# Editing a minibinder against the Mmi1 YTH domain

The target is the YTH domain of Mmi1, an RNA-binding protein from the fission yeast *Schizosaccharomyces pombe*. The site is a largely helical surface that includes the charged Glu102, Asp125, Arg129 and Lys140, the polar Thr132, and the greasier Tyr136 and Met139.

Target sequence: GAMGSHRSRYFIMLCDNETAIAHAKKTSIWAVKKDSSKRISDAYKKASVYFIFVAQQTYNALGYAQVVSDLNSTELPFWSDSSHAGGVRIKWIKTCNLFSAEISEIVSHMDHGSEARDGMEMMYDEGSRLCTLINYAIMKRIGRDR

Starting binder, with two helices facing the site: MISEEDRKQFEEDVKRHKKALRGYQRSIKAAENSPDAGSPATQKRIKFEKRNARSYTRLIQKLEEFLKENE

A model of the two together, with the target as the first chain:
Amino acid sequence: GAMGSHRSRYFIMLCDNETAIAHAKKTSIWAVKKDSSKRISDAYKKASVYFIFVAQQTYNALGYAQVVSDLNSTELPFWSDSSHAGGVRIKWIKTCNLFSAEISEIVSHMDHGSEARDGMEMMYDEGSRLCTLINYAIMKRIGRDR
Amino acid sequence: MISEEDRKQFEEDVKRHKKALRGYQRSIKAAENSPDAGSPATQKRIKFEKRNARSYTRLIQKLEEFLKENE
Repeated sequence: GAMGSHRSRYFIMLCDNETAIAHAKKTSIWAVKKDSSKRISDAYKKASVYFIFVAQQTYNALGYAQVVSDLNSTELPFWSDSSHAGGVRIKWIKTCNLFSAEISEIVSHMDHGSEARDGMEMMYDEGSRLCTLINYAIMKRIGRDR
Repeated sequence: MISEEDRKQFEEDVKRHKKALRGYQRSIKAAENSPDAGSPATQKRIKFEKRNARSYTRLIQKLEEFLKENE
């Protein structure tokens, strides 16, 4: 196909808990949901894995990070619950809180034309473009408070 | 005006996206010229790849304009 190397794999994290995202930005630990944990862990063993963080209600971009540890069931942050399988350590590349129509459009159609599901893997082209769009929006200072 | 580090990041992004765009353009052309071009599956693939090619084109244009404005 038209895609480049699949050495980078991207997962979306839909954030509905402001405390969780604030804590993750401070501590660099994220709790991974049970229903996405196997795919994320398998990907981590074979590729560079990135999480792209998006606010659930607004589709504001919150940042993106590289996963730097495998899943650990004993390293769960305090905000996690029974739906989470374990924590991963992440390295933040960009943090923000901004609205972009282009980012929102991608998220709205990510699941085969339907809106993204929390923890799903996106296509390489989507992840590659989202990271660029976040970099760009930060430099243009395009952002919206909610 | 942007930093040299930021300029290099965007220049690398443009290069990566242009490579992806050229890949889609070749894939679309090959699919359109194939014996099964008329099949529903191939037409669905072509539509999807054209959508991605347009998205890359718009993003590349936006980045190149930004770089020109901030030289």

All structures and binding effects here are computed by a predictive model, not measured. Each variant edits the template, the best binder so far, and is compared with it.

## Asparagine 52 to tyrosine

Changing asparagine 52 to tyrosine leaves predicted binding about level, so the template stays. This second-helix position trades a hydrogen bond with target Arg129 for packing against target Asp125, apparently an even exchange.

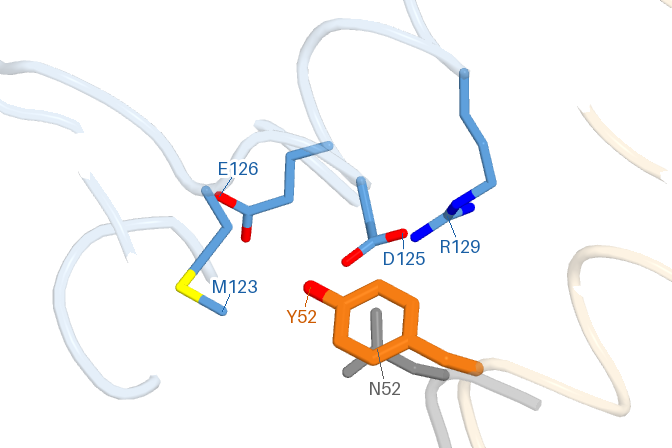
Asparagine 52 (gray) to tyrosine (orange), with target Met123, Asp125, Glu126 and Arg129 in blue. Here and below, any dashes link polar atoms that lie close in one sampled model; the text goes by what most predictions agree on, which may be fewer bonds.

## Alanine 20 to valine, glutamate 69 to lysine

Alanine 20 to valine with glutamate 69 to lysine gives a far poorer predicted binder, which is dropped. Ala20, in the first helix, only grazes target Ala2 and Asp125, and Glu69, in the second, has no lasting target contact. The variant cannot be placed reliably, and those sparse contacts do not explain why.

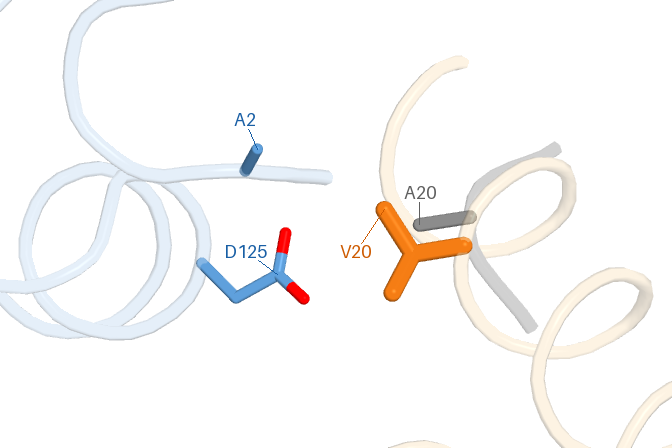
Alanine 20 to valine, with target Ala2 and Asp125.

## Alanine 20 to serine, lysine 62 to leucine

Alanine 20 to serine with lysine 62 to leucine is superior by the score and becomes the template. Ser20 just brushes target Asp125. In the second helix, Leu62 gives up lysine's salt bridge to target Glu102 but packs against that residue and Tyr136.

Binder Arg51, Ser55 and Arg58 gain contacts with target His109, Arg129 and Glu102 respectively, while binder Arg16 loses a hydrogen bond to Thr132. The second helix may sit more snugly, though neither edit can be credited alone.

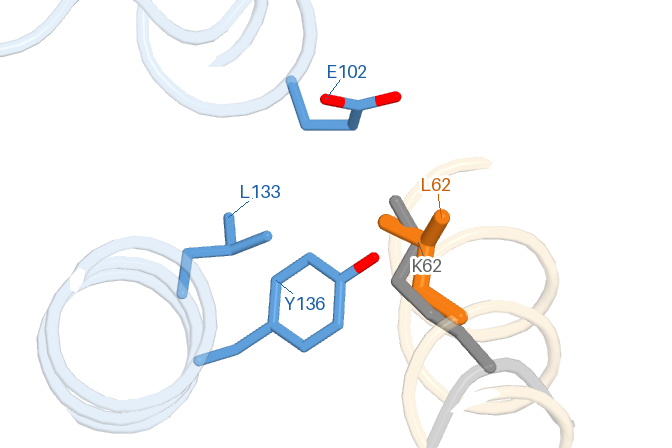
Lysine 62 to leucine, with target Glu102, Leu133 and Tyr136.

## Asparagine 52 to arginine

With asparagine 52 changed to arginine, the design is a much poorer predicted binder and is set aside. Arg52 forms a salt bridge with target Asp125 but sits close to target Arg129, its former hydrogen-bond partner. Binder Phe48 and Ser55 also lose contacts. Since neutral tyrosine was tolerated, repulsion between the arginines is a likely cause.

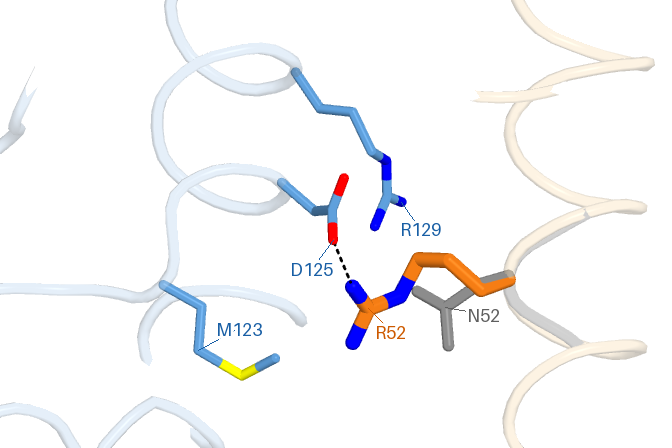
Asparagine 52 to arginine, with target Met123, Asp125 and Arg129, the old binder overlaid on the new pose.

## Tyrosine 24 to aspartate, arginine 51 to valine

Tyrosine 24 to aspartate plus arginine 51 to valine is inferior by the score and is not kept. In the first helix, a hydrogen bond to target Asp125 gives way to a nearby like charge. In the second, Val51 loses arginine's packing on target His109. Either could outweigh the hydrogen bonds gained by binder Asp13 and Arg16.

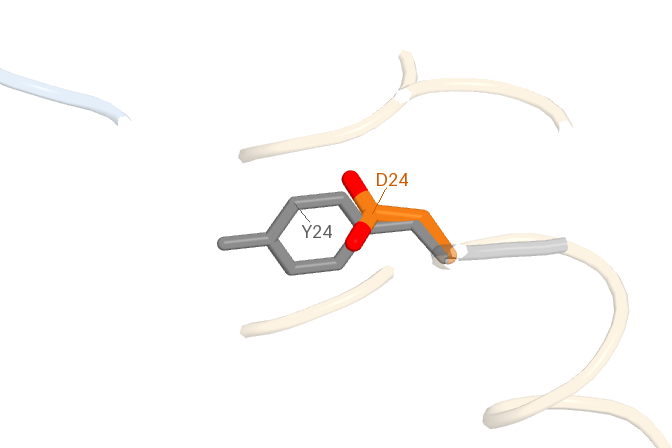
Tyrosine 24 to aspartate, with the old binder overlaid on the new pose and no target residue near enough to draw.

## Tyrosine 56 to arginine

Tyrosine 56 to arginine makes a far poorer predicted binder, so the template stands. From the second helix, Tyr56 packs against and hydrogen-bonds to both target Asp125 and Arg129. Arg56 hardly reaches Asp125, and binder Asn52 and Ser55 lose contacts with Arg129. A positive charge seems ill suited to this pair.

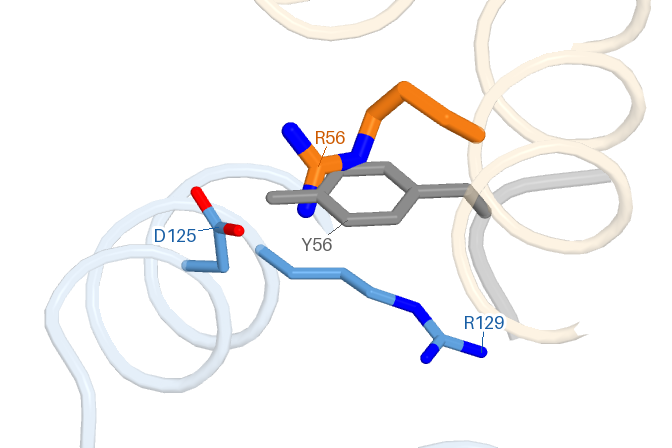
Tyrosine 56 to arginine, with target Asp125 and Arg129.

## Tyrosine 24 to asparagine

The score hardly moves on changing tyrosine 24 to asparagine, and the edit is not adopted. The hydrogen bond to target Asp125 disappears, as does binder Phe48's packing on Met123, while binder Arg51 gains a salt bridge to target Glu105. Tyrosine's bond appears dispensable, or at least replaceable.

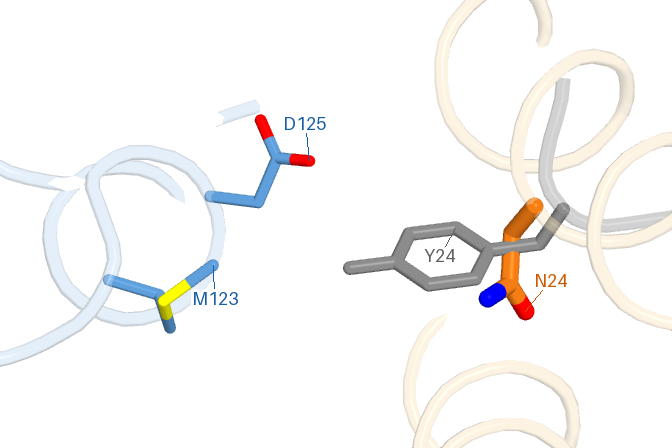
Tyrosine 24 to asparagine, with target Met123 and Asp125.

## Glutamate 69 to methionine

Glutamate 69 to methionine is markedly inferior by the score and is discarded. In the current template, Glu69 forms a salt bridge with target Lys140, whereas neutral methionine finds no lasting partner. Binder Arg51, Ser55 and Arg58 lose contacts too, suggesting that the charge helps anchor the second helix.

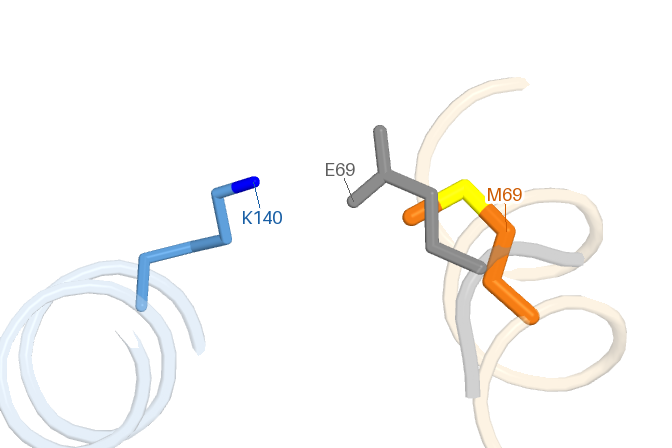
Glutamate 69 to methionine, with target Lys140.

## Arginine 16 to asparagine, tyrosine 24 to arginine

Combining arginine 16 to asparagine with tyrosine 24 to arginine yields a much poorer predicted binder, also dropped. In the first helix, the shorter Asn16 loses the hydrogen bond to target Ser128. Arg24 merely grazes target Asp125, so opposite charges alone do not secure a salt bridge. The two effects cannot be separated.

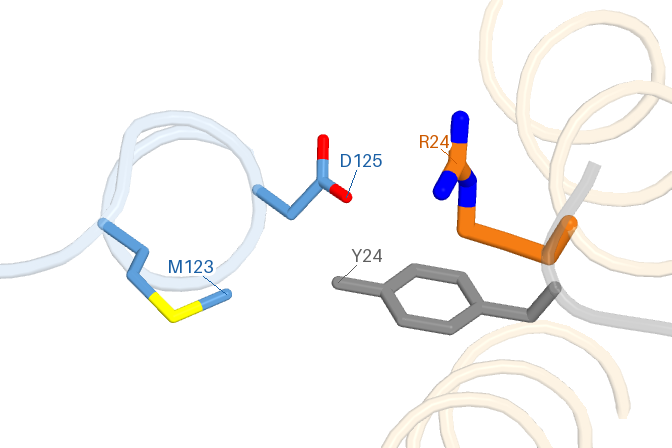
Tyrosine 24 to arginine, with target Met123 and Asp125.

## Arginine 58 to aspartate, leucine 63 to alanine

Arginine 58 to aspartate with leucine 63 to alanine is far inferior by the score and goes no further. In the template's second helix, Arg58 forms a salt bridge with target Glu102, and Leu63 packs against target Thr132 and Tyr136. The variant has no dependable pose, plausibly because one edit reverses a complementary charge and the other removes hydrophobic bulk.

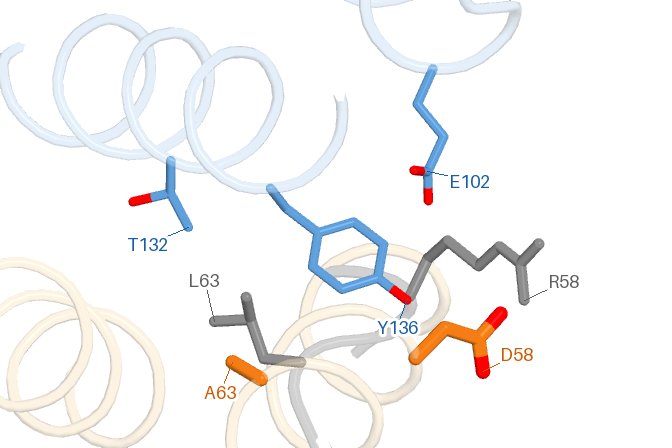
Arginine 58 to aspartate and leucine 63 to alanine, with target Glu102, Thr132 and Tyr136.

## Tyrosine 24 to valine, tyrosine 56 to leucine

A much poorer predicted binder results from tyrosine 24 to valine with tyrosine 56 to leucine, and the template is unchanged. Leu56 still packs against target Arg129, but neither new side chain can hydrogen-bond to target Asp125. Binder Ser20 picks up such a bond, evidently without making up the loss.

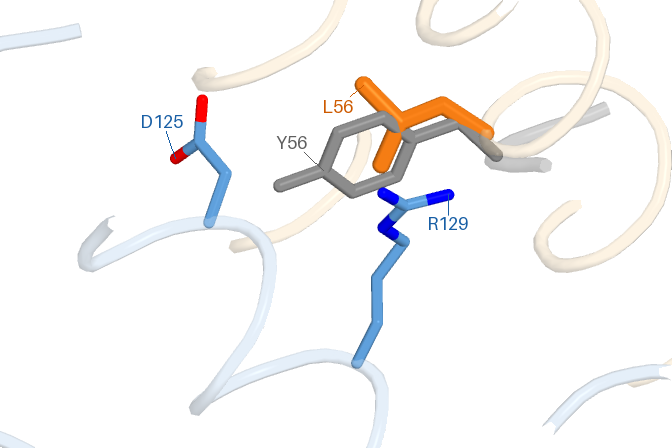
Tyrosine 56 to leucine, with target Asp125 and Arg129.

## Arginine 58 to glutamate, leucine 59 to arginine

Arginine 58 to glutamate with leucine 59 to arginine is greatly inferior by the score and is rejected. Leu59 had nestled against target Arg129, Thr132 and Leu133. The binder now shifts pose: Arg59 meets target Ile142 and the backbone of Asp145 and Arg146, while Glu58 lacks a steady contact. The original site probably disfavors one or both new charges.

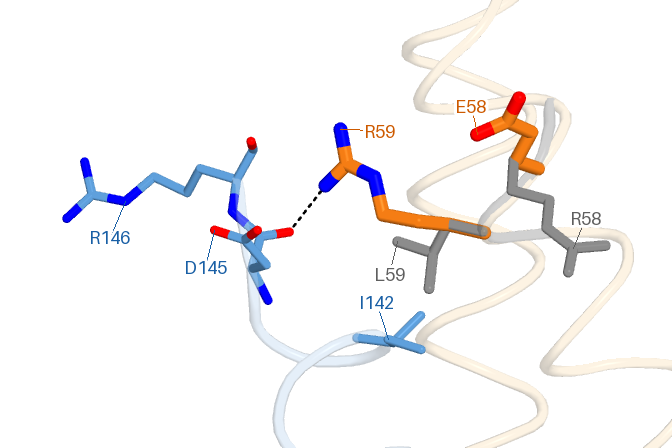
Arginine 58 to glutamate and leucine 59 to arginine, with target Ile142, Asp145 and Arg146, the old binder overlaid on the new pose.

## Tyrosine 56 to asparagine

Changing tyrosine 56 to asparagine gives a better predicted binder, which becomes the template. Asn56 makes fewer contacts than tyrosine but keeps the hydrogen bond to target Asp125 and the packing on Arg129. Binder Arg16 and Ser20 gain hydrogen bonds to target Thr132 and Asp125 respectively. A smaller side chain may let the first helix settle, provided it retains the Asp125 bond that arginine and leucine lacked.

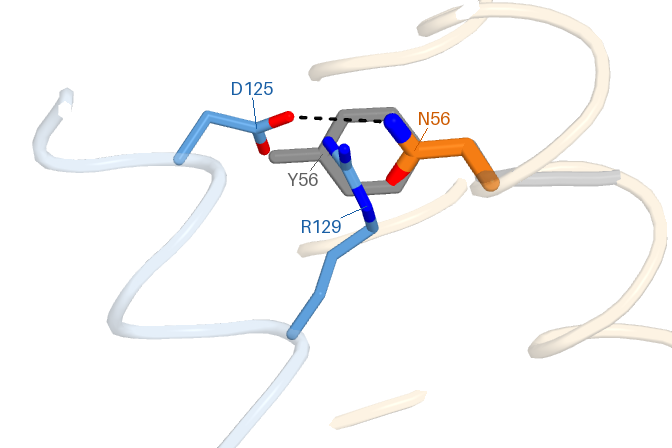
Tyrosine 56 to asparagine, with target Asp125 and Arg129.

## Phenylalanine 10 to isoleucine, phenylalanine 66 to serine

Phenylalanine 10 to isoleucine with phenylalanine 66 to serine is inferior by the score and is not retained. The rings, one from each helix, both cover target Tyr136 and Met139, with Phe10 also reaching Asn135 and Phe66 reaching Lys140. Ile10 keeps only Met139, and Ser66 makes glancing contact. Reduced hydrophobic burial is the likely cost.

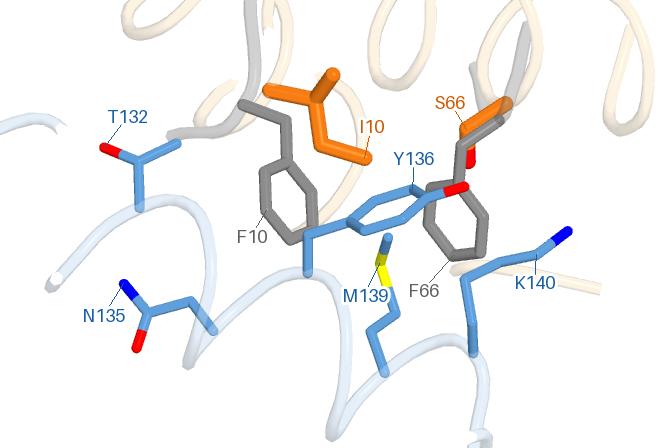
Phenylalanine 10 to isoleucine and phenylalanine 66 to serine, with target Thr132, Asn135, Tyr136, Met139 and Lys140.

## Leucine 59 to glutamine, leucine 62 to phenylalanine

Pairing leucine 59 to glutamine with leucine 62 to phenylalanine produces a far poorer predicted binder, so both leucines stay. No trustworthy pose emerges. Glutamine may be too polar for the spot beside target Leu133, or phenylalanine too bulky against target Glu102 and Tyr136.

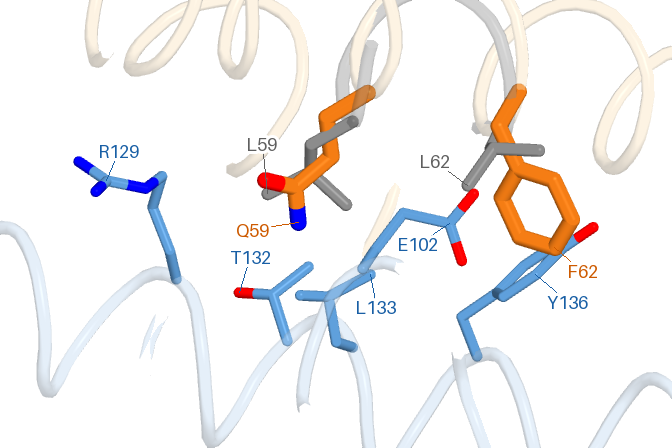
Leucine 59 to glutamine and leucine 62 to phenylalanine, overlaid on the template's pose, with target Glu102, Arg129, Thr132, Leu133 and Tyr136.

## Serine 20 to methionine, leucine 59 to glycine

Serine 20 to methionine with leucine 59 to glycine is far inferior by the score and is left behind. Again the placement is uncertain. Methionine removes the hydroxyl that bonds to target Asp125, while glycine removes leucine's packing and tends to destabilize helices. Either could be responsible.

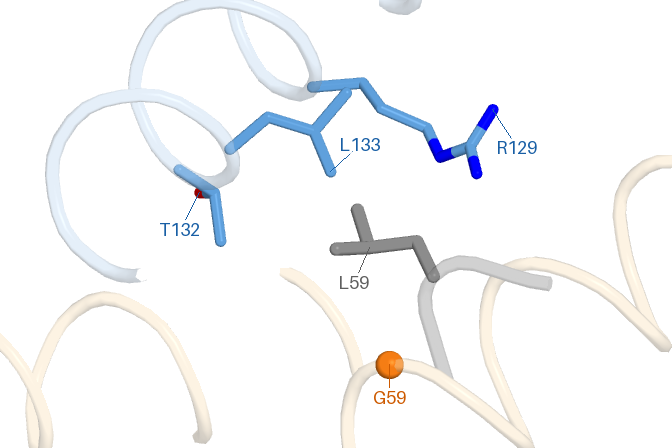
Leucine 59 to glycine, with target Arg129, Thr132 and Leu133.

## The resulting design

The best design carries alanine 20 to serine, lysine 62 to leucine and tyrosine 56 to asparagine. It is a far better predicted binder than the start, with a confidently modelled interface.

Final binder: MISEEDRKQFEEDVKRHKKSLRGYQRSIKAAENSPDAGSPATQKRIKFEKRNARSNTRLIQLLEEFLKENE

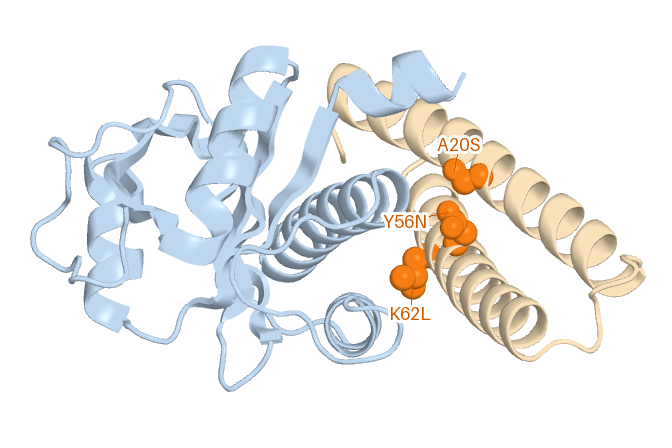
The final complex, with the target pale blue, the binder pale orange and the changed side chains as orange spheres.

## What this target wants

The predictions favor hydrophobic binder residues over the target surface from Thr132 to Met139: leucines at 59, 62 and 63, and phenylalanines at 10 and 66. Around target Asp125 and Arg129 they favor compact, neutral hydrogen-bonders, namely Ser20, Asn52, Ser55 and Asn56, while binder Arg16 and His17 engage target Ser128 and Thr132. Complementary charges flank the hydrophobic patch, with binder Arg58 facing target Glu102 and binder Glu69 facing target Lys140.

The predictions argue against arginine at binder positions 52 or 56 and against removing the charge at 69. Acidic residues at 58, replacements for Leu59, larger hydrophobic residues at 20 and smaller side chains at 10, 63 or 66 also look risky, though each was tried only alongside another edit.